The target is a thioredoxin family protein from an unclassified Methyloversatilis.

Target sequence: MAKEWTVFVLCAEWCGVCRAFQPACQSFVQANPEVGLYWIDIEDEADRLGSLEVETFPTIAIARGADPVFFGPMKPDMRQIESLMNARQDKAWCSEEGGQWVRALMEAFTRSDDGKC

Starting minibinder sequence: SDDEVAEIVIKAVKELAKELNAEEFEEFKDGPDLYLFLIKTKDLLILIQYWIDDDGPEISINVEPLKRR

This is the structural model for those sequences.
């Protein structure tokens, strides 16, 4: 996988806020071919996610190359994600545990394109 | 103004980092409507998101304990 940026949107199908956010994610990916965006339903993918606990939807994970950049809840607004990517952030805006979750998401989903927008 | 509120928030977050004896403090700014702050102490990682949207300012604070060794 060679995308410069990878974004995981962790949601559930029953979350209306998440479903309302999905068109913005699709438009963003269409305009930004260097970004791989994955929409992950945590209930459908529970077997692949292990012990990941998500208390707030949406929860966003961002990686640049193989390196974690962000893990945590966000408002359902692509502007925050765009801001981090446009500033070319190399810093991990997450705990060590959050960074490990970003890496786990990369391993679980980017090899098969499952959930890719 | 939104700039004035943001300056108050930035100052308060910097004072908080000092009071917590932060080992690392990082600030990200994208215009007047998005700020991220990372405060790392011996025991805690604190991520603060400050955002201004059409409904006004919002702040989100996430606190995670660092693992004790």
């Amino acid at each position: 996988m060679a995308k410069e940026w990878t974004v995981f949107v962790l949601c559930a199908e029953w979350c209306g806020v998440c479903r309302a956010f999905q068109p913005a994610c699709q438009s963003f990916v269409q305009a930004n071919p260097e970004v791989g965006l994955y929409w992950i339903d945590i209930e459908d993918e529970a077997d692949r996610l292990g012990s990941l606990e998500v208390e707030t939807f949406p929860t966003i994970a961002i990686a640049r190359g193989a390196d974690p950049v962000f893990f945590g809840p966000m408002k359902p607004d692509m502007r925050q994600i765009e801001s981090l990517m446009n500033a070319r952030q190399d810093k991990a805006w997450c705990s060590e545990e959050g960074g490990q979750w970003v890496r786990a998401l990369m391993e679980a989903f980017t090899r098969s394109d499952d959930g890719k927008c | 103004s939104d700039d004035e509120v943001a300056e108050i928030v930035i100052k308060a977050v910097k004072e908080l980092a000092k009071e917590l004896n932060a080992e690392e403090f990082e600030e990200f700014k994208d215009g007047p409507d998005l700020y991220l702050f990372l405060i790392k102490t011996k025991d805690l990682l604190i991520l603060i998101q400050y955002w201004i949207d059409d409904d006004g300012p919002e702040i989100s604070i996430n606190v995670e304990p660092l693992k004790r060794r």

All structures here are generated by a model, and the effects on binding are predicted from them rather than measured.

## Round 1: E27F/L45R

What happens when the starting design, our first parent, takes the swaps E27F/L45R?

Prediction: The pair is expected to reduce affinity and is dropped. In the parent, binder Leu45 on strand 3 rests against target Cys94 and Ser95, while Glu27 on strand 1 only grazes target Trp93. The variant has no reliable pose, so its contacts are unknown. A charged arginine may be a poor substitute for a packed leucine, though either swap could be responsible.

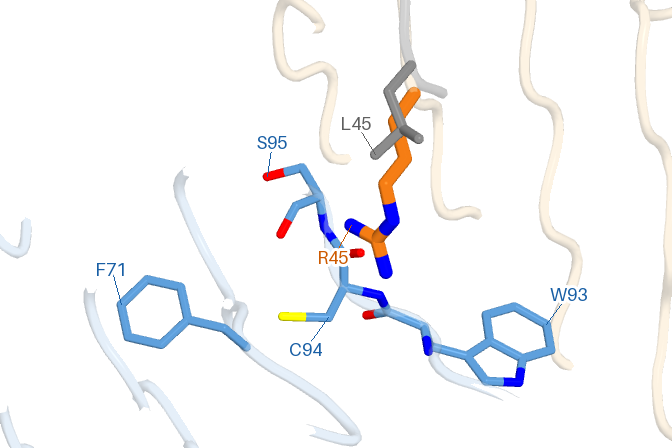
L45R is shown near target Trp93, Cys94 and Ser95, with the old side chain gray, the new one orange and target residues blue. Throughout, dashed lines are the polar contacts of just the one model drawn; the discussion ignores those that don't recur across predictions.

## Round 2: E26K/L34E

How does the binder respond to a charge reversal and a new acid, E26K/L34E?

Prediction: Predicted binding is essentially unchanged, and the parent stays. On strand 1, binder Lys26 still touches target Trp93 but gives up the salt bridge Glu26 made with target Lys91. On strand 2, binder Glu34 trades leucine's packing on target Gln80 for salt bridges to Lys75 and Arg79, while sitting near the like-charged Asp77. The gains and losses plausibly cancel.

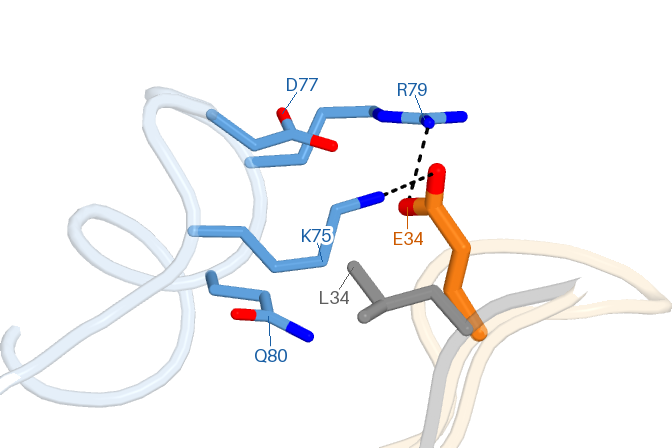
L34E is shown with target Lys75, Asp77, Arg79 and Gln80.

## Round 3: L36R/E58D

What follows from L36R/E58D, on strands 2 and 4?

Prediction: These swaps are predicted to destabilize the complex and are not kept. Binder Leu36 lies against target Leu84 and Trp93 in the parent, whereas binder Glu58 hardly reaches target Lys75. The model cannot place the variant with confidence. The likelier cause is arginine at a hydrophobic contact, where shedding the water around a charge is costly.

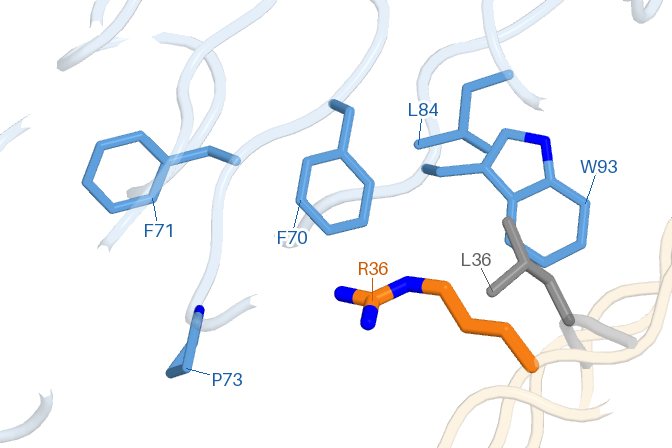
L36R is shown among target Phe70, Leu84 and Trp93.

## Round 4: L34R/E58W

How do two larger side chains, L34R/E58W, affect the complex?

Prediction: The change is computed to be unfavorable, so the parent remains. Binder Leu34 packs against target Gln80 and binder Glu58 skims target Lys75, but no dependable pose emerges for their replacements. Glutamate at position 34 reached target Lys75 and Arg79 in round 2, so arginine might be repelled there. The bulky tryptophan could also contribute.

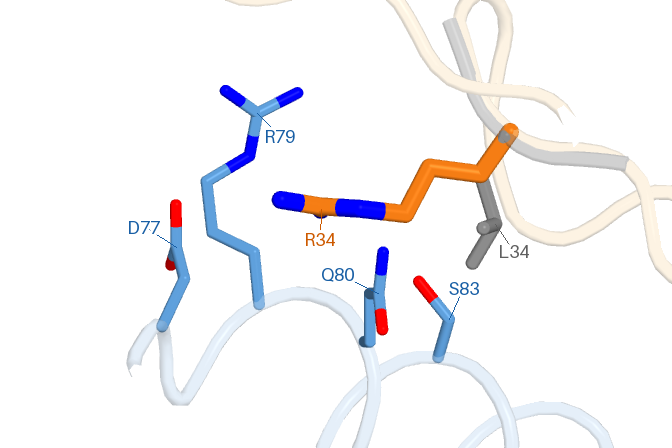
L34R is shown beside target Asp77, Arg79 and Gln80.

## Round 5: F28M/L38F

What if strand 1 loses an aromatic ring and strand 2 gains one, in F28M/L38F?

Prediction: The modelled interface improves, and this variant becomes the parent. Binder Met28 keeps phenylalanine's contacts with target Ser83, Leu84 and Trp93, but not those with Ala87 and Gln89. Binder Phe38 meets target Trp93 as leucine did, now with a broad aromatic surface. Binder Leu36 also picks up packing on target Gln80, and binder Gln49 a hydrogen bond to it. The swaps may fit together better around Trp93, but neither can be credited alone.

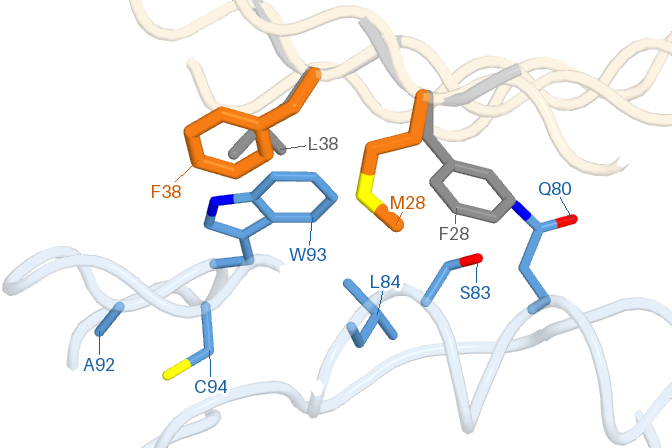
F28M/L38F is shown with target Ser83, Leu84 and Trp93.

## Round 6: M28Y/D33Y

What do two tyrosines, M28Y/D33Y, do to the new parent?

Prediction: Affinity is expected to stay about the same, and neither swap is kept. The pose shifts, with binder Tyr28 lying on target Ser83, Asn86 and Ala87, away from the Leu84 and Trp93 that methionine touched. Binder Glu26 leaves target Trp93 and pairs with Arg88. In a binder loop, Tyr33 loses aspartate's salt bridge to target Arg79 and finds no lasting partner, which may offset any benefit.

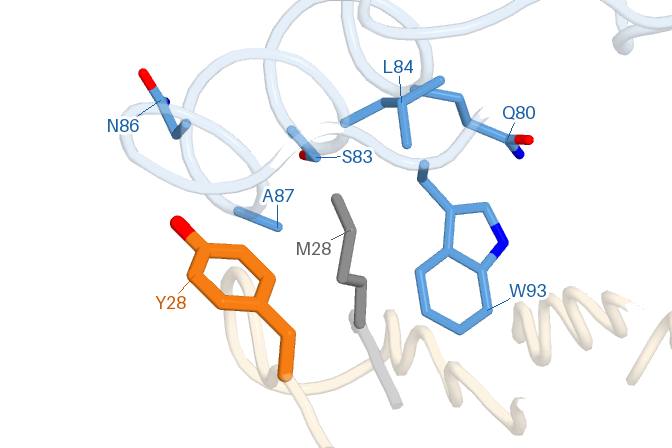
M28Y is shown near target Ser83, Leu84, Asn86 and Ala87.

## Round 7: D33G/E64D

What is the effect of trimming two acidic side chains with D33G/E64D?

Prediction: Predicted binding is reduced, and the parent is retained. Binder Gly33 has no side chain to pair with target Arg79. On strand 4, the shorter Asp64 no longer holds the contact Glu64 had with target Ser95. Binder Leu34 and Leu36 also lose packing on target Asp77 and Gln80, respectively. The missing salt bridge is a reasonable suspect, though it is not tested alone.

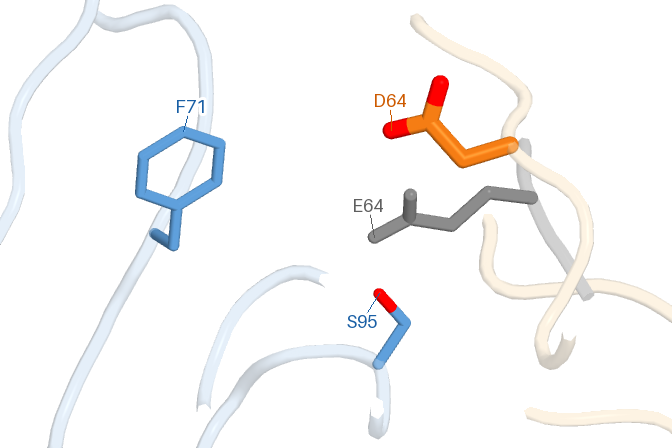
E64D is shown beside target Phe71 and Ser95.

## Round 8: L45V/E64L

Where does L45V/E64L leave the complex?

Prediction: The modelled interface deteriorates sharply, and the variant is discarded. In the parent, binder Leu45 and Glu64 both lean on target Ser95, and Leu45 also touches Cys94. No trustworthy pose is found after the swaps. Valine may be too short to do leucine's job, and a hydrophobic side chain at position 64 may suit the polar serine poorly.

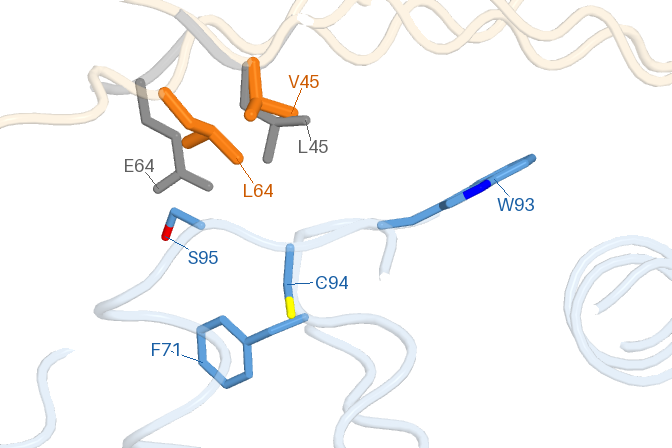
L45V/E64L is shown with target Phe71, Trp93, Cys94 and Ser95.

## Round 9: M28Y/E64N

How does tyrosine at position 28 fare with a different partner, in M28Y/E64N?

Prediction: This pair is predicted to stabilize the complex and gives the next parent. As in round 6, the pose shifts, binder Tyr28 settles on target Ser83, Asn86 and Ala87, and binder Glu26 pairs with target Arg88. This time binder Asp33 is retained, and Asp30 gains a salt bridge to target Arg79. Binder Asn64 gives up steady contact with target Ser95. The repeated shift suggests that tyrosine drives the rearrangement, but the gain belongs to the pair.

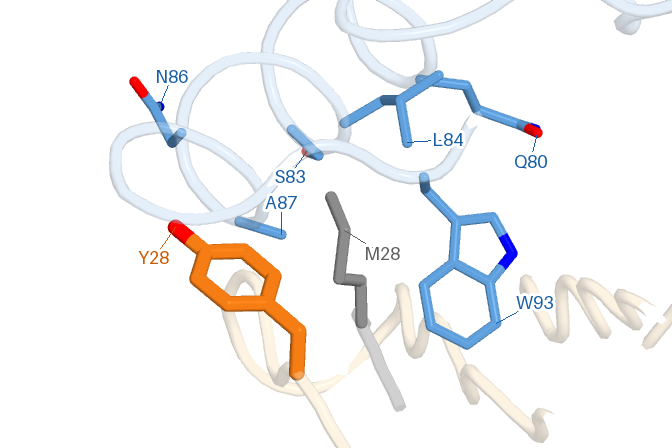
M28Y is shown with target Ser83, Asn86, Ala87 and Trp93.

## Round 10: L36V/D53N

What comes of two chemically conservative swaps, L36V/D53N?

Prediction: They are computed to be strongly unfavorable and are set aside. Binder Leu36 packs against target Ser83 and Leu84, but the shorter valine merely brushes Ser83. In a binder loop, neutral Asn53 loses aspartate's salt bridge to target Lys75 and only grazes Arg79. Binder Asp30 also loses its bonds to target Arg79. Some new packing appears on strand 3, evidently too little to compensate.

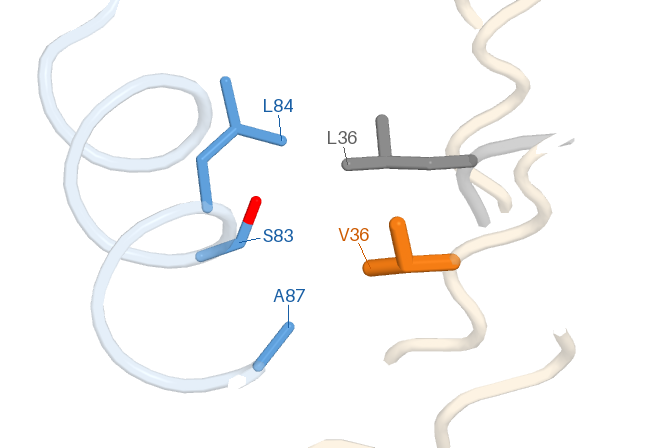
L36V is shown facing target Ser83, Leu84 and Ala87.

## Round 11: D33Q/K67V

What happens when D33Q/K67V removes two charges from the binder's loops?

Prediction: Affinity is expected to fall, so the parent stands. Binder Gln33 cannot keep aspartate's salt bridge to target Arg79, and binder Val67 scarcely touches target Glu96, against which lysine packed. A new salt bridge from binder Glu58 to target Lys75 does not make up the difference. Like tyrosine and glycine before it, glutamine finds no steady contact at position 33.

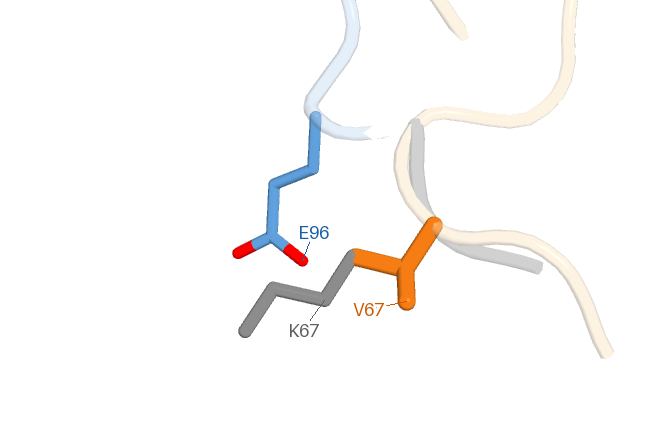
K67V is shown next to target Glu96.

## Round 12: D30G/F38V

How does the complex respond to smaller residues on strands 1 and 2, D30G/F38V?

Prediction: Predicted binding is greatly reduced, and the swaps are rejected. In the parent, binder Asp30 forms a salt bridge and a backbone hydrogen bond with target Arg79, and a hydrogen bond with Ser83. Binder Phe38 nestles among target Leu84, Ala87, Arg88 and Trp93. The variant's pose is uncertain, but glycine lacks the acid and valine would probably leave a gap.

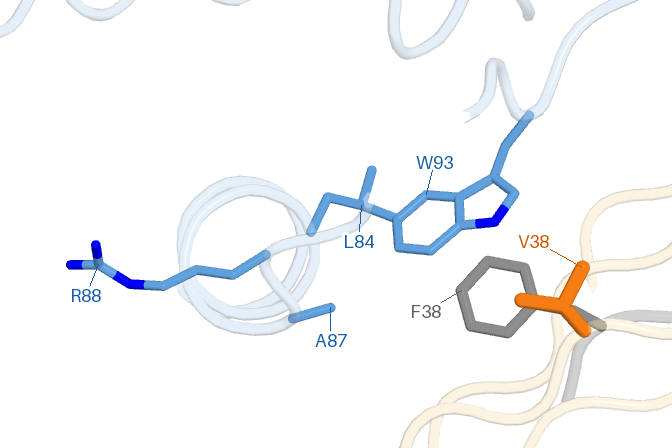
F38V is shown among target Leu84, Ala87, Arg88 and Trp93.

## Round 13: D30T/F38W

And what if the same positions take D30T/F38W?

Prediction: The pair is predicted to destabilize the complex severely, leaving the parent in place. Again there is no reliable pose. Binder Thr30 can form hydrogen bonds but not a salt bridge with target Arg79, and Trp38 may be too large for the space between target Leu84 and Trp93. Both rounds remove Asp30 and Phe38 together, so their separate importance remains unknown.

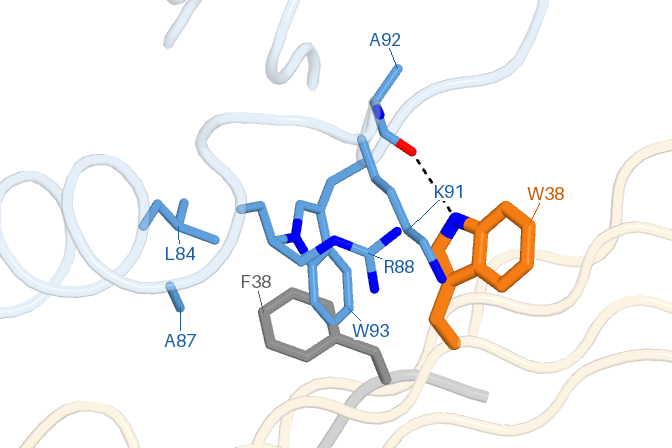
F38W is shown with target Leu84, Ala87, Arg88 and Trp93.

## Round 14: Q49F/S60L

What results when polar residues on strands 3 and 4 turn hydrophobic, in Q49F/S60L?

Prediction: The swaps are expected to enhance affinity greatly, and the variant becomes the parent. Binder Gln49 only skimmed target Met74 and Gln80, and Ser60 had no steady partner. Now Phe49 and Leu60 both pack against Met74, probably shielding its nonpolar side chain from water. The binder also gains a backbone hydrogen bond from Ile46 to target Trp93, packing from Leu47 on target Leu84, and a hydrogen bond from Asn62 to the backbone of target Pro73.

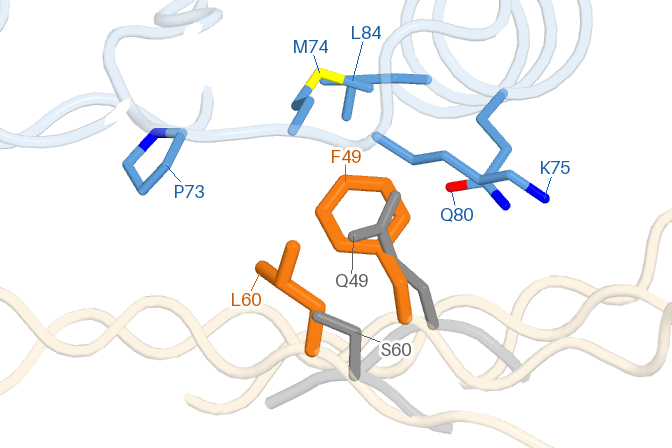
Q49F/S60L is shown around target Pro73, Met74 and Gln80.

## Round 15: D43K/Y50H

What does D43K/Y50H do to this parent?

Prediction: The modelled interface is about as good as before, and the swaps are not adopted. Binder positions 43, in a loop, and 50, on strand 3, have no lasting target contact before or after, which likely explains their tolerance. Added packing between binder Asn62 and target Phe70 brings no clear benefit.

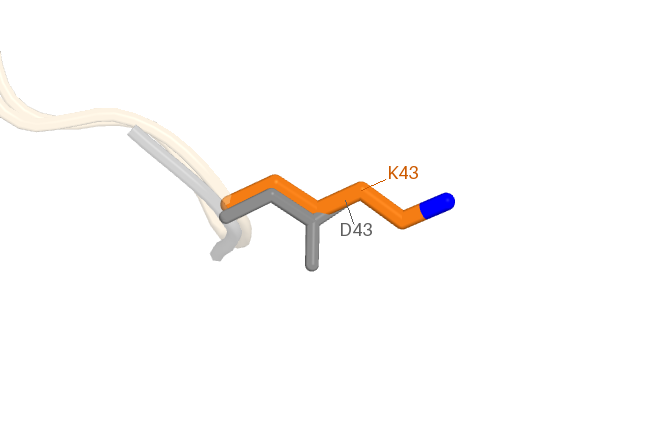
D43K is shown with no target residue close enough to draw.

## Round 16: V5D/N21G

How does the binder take V5D/N21G, in its helix and a loop?

Prediction: The pair is computed to be roughly neutral, and the parent stays. Neither binder position engages the target, with old or new residues. This says little about folding, which a charge replacing a helical valine could still affect.

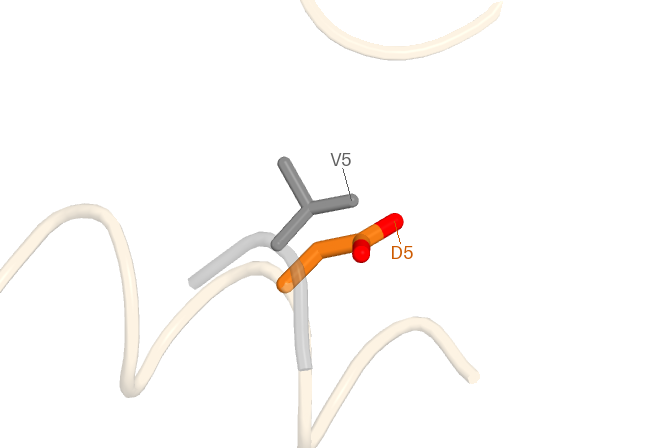
V5D is shown without any nearby target residue.

## Round 17: E26L/L36V

What is the outcome of E26L/L36V, on strands 1 and 2?

Prediction: The modelled interface deteriorates markedly, and both swaps are dropped. Binder Leu26 loses glutamate's salt bridge to target Arg88, only brushing that residue and Ala87. Binder Val36 again falls short of target Leu84. The binder's Ile46, Leu47 and Leu60 lose their contacts with target Trp93, Leu84 and Met74, respectively. Both Val36 variants fare much worse, suggesting that leucine's reach matters, although each carries a second swap.

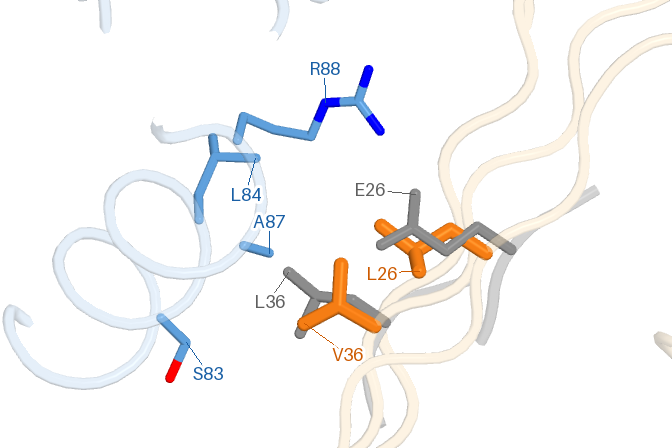
E26L/L36V is shown with target Ser83, Leu84, Ala87 and Arg88.

## Round 18: V63I/P65K

What happens when strand 4 takes V63I/P65K?

Prediction: Predicted binding is virtually unchanged, so the parent is kept. Binder Ile63, like valine, makes no steady target contact, and binder Lys65 just grazes target Ser95, as proline did. Neither side chain appears to contribute much to the interface.

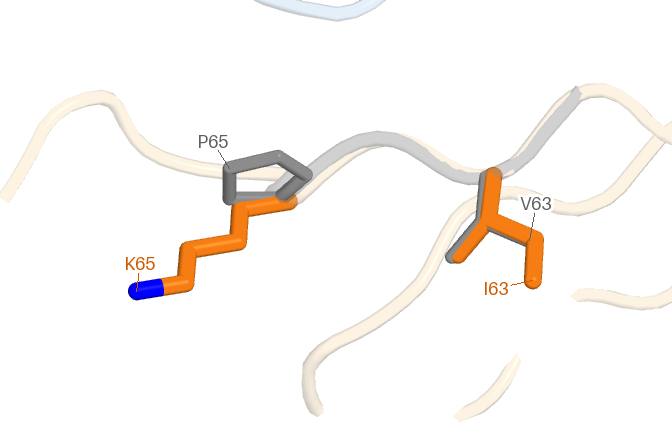
V63I/P65K is shown with no target residue near enough to include.

## Round 19: E26Q/N64D

What if one acid becomes an amide and one amide an acid, in E26Q/N64D?

Prediction: The exchange is computed to be highly unfavorable and is not kept. Binder Gln26 forms hydrogen bonds with target Arg88 and the backbone of Ala87, but the salt bridge is gone, as is the backbone bond from binder Ile46 to target Trp93. Binder Asp64 grazes target Phe71 and Ser95, just as asparagine did. In this pose, hydrogen bonds may be a poor substitute for the charge pair, though Asp64 also appears in the unfavorable round 7.

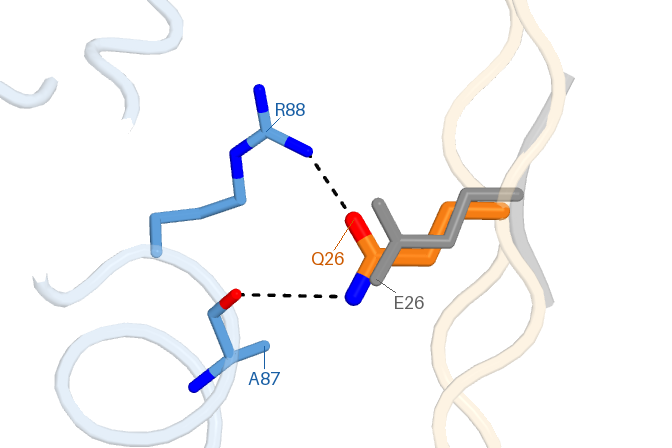
E26Q is shown beside target Ala87 and Arg88.

## What the predictions favor

The best design overall comes from round 14 and differs from the start by F28Y/L38F/Q49F/S60L/E64N. Its modelled interface is confident, and its predicted binding is greatly improved.

Final sequence: SDDEVAEIVIKAVKELAKELNAEEFEEYKDGPDLYLFFIKTKDLLILIFYWIDDDGPEILINVNPLKRR

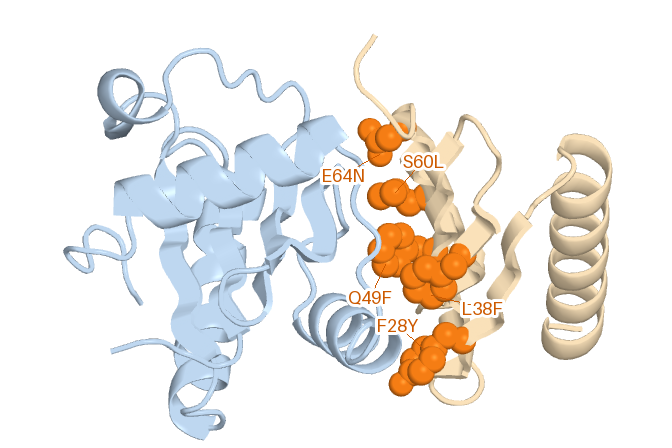
The whole final complex is shown with the target pale blue, the binder pale orange and the side chains that differ from the start as orange spheres.

The predictions favor a binder sheet with a well-fitted hydrophobic center. Binder Phe49 and Leu60 cover target Met74, Leu36 and Leu47 reach target Leu84, and Phe38 and Leu45 meet target Trp93. Binder Tyr28 lies along the target helix at Ser83, Asn86 and Ala87.

Around that center, they favor acids facing the target's basic residues: binder Glu26 with Arg88, Asp30 and Asp33 with Arg79, and Asp53 with Lys75. Binder position 64 does best as a neutral asparagine, while positions 5, 21, 43, 50, 63 and 65 tolerate the swaps tried.

The changes to avoid are arginine at binder positions 34, 36 or 45, shortening Leu36 or Leu45, resizing Phe38, and removing the paired acids. Because every round combines two swaps, these preferences are inferences from pairs, and they still await experimental testing.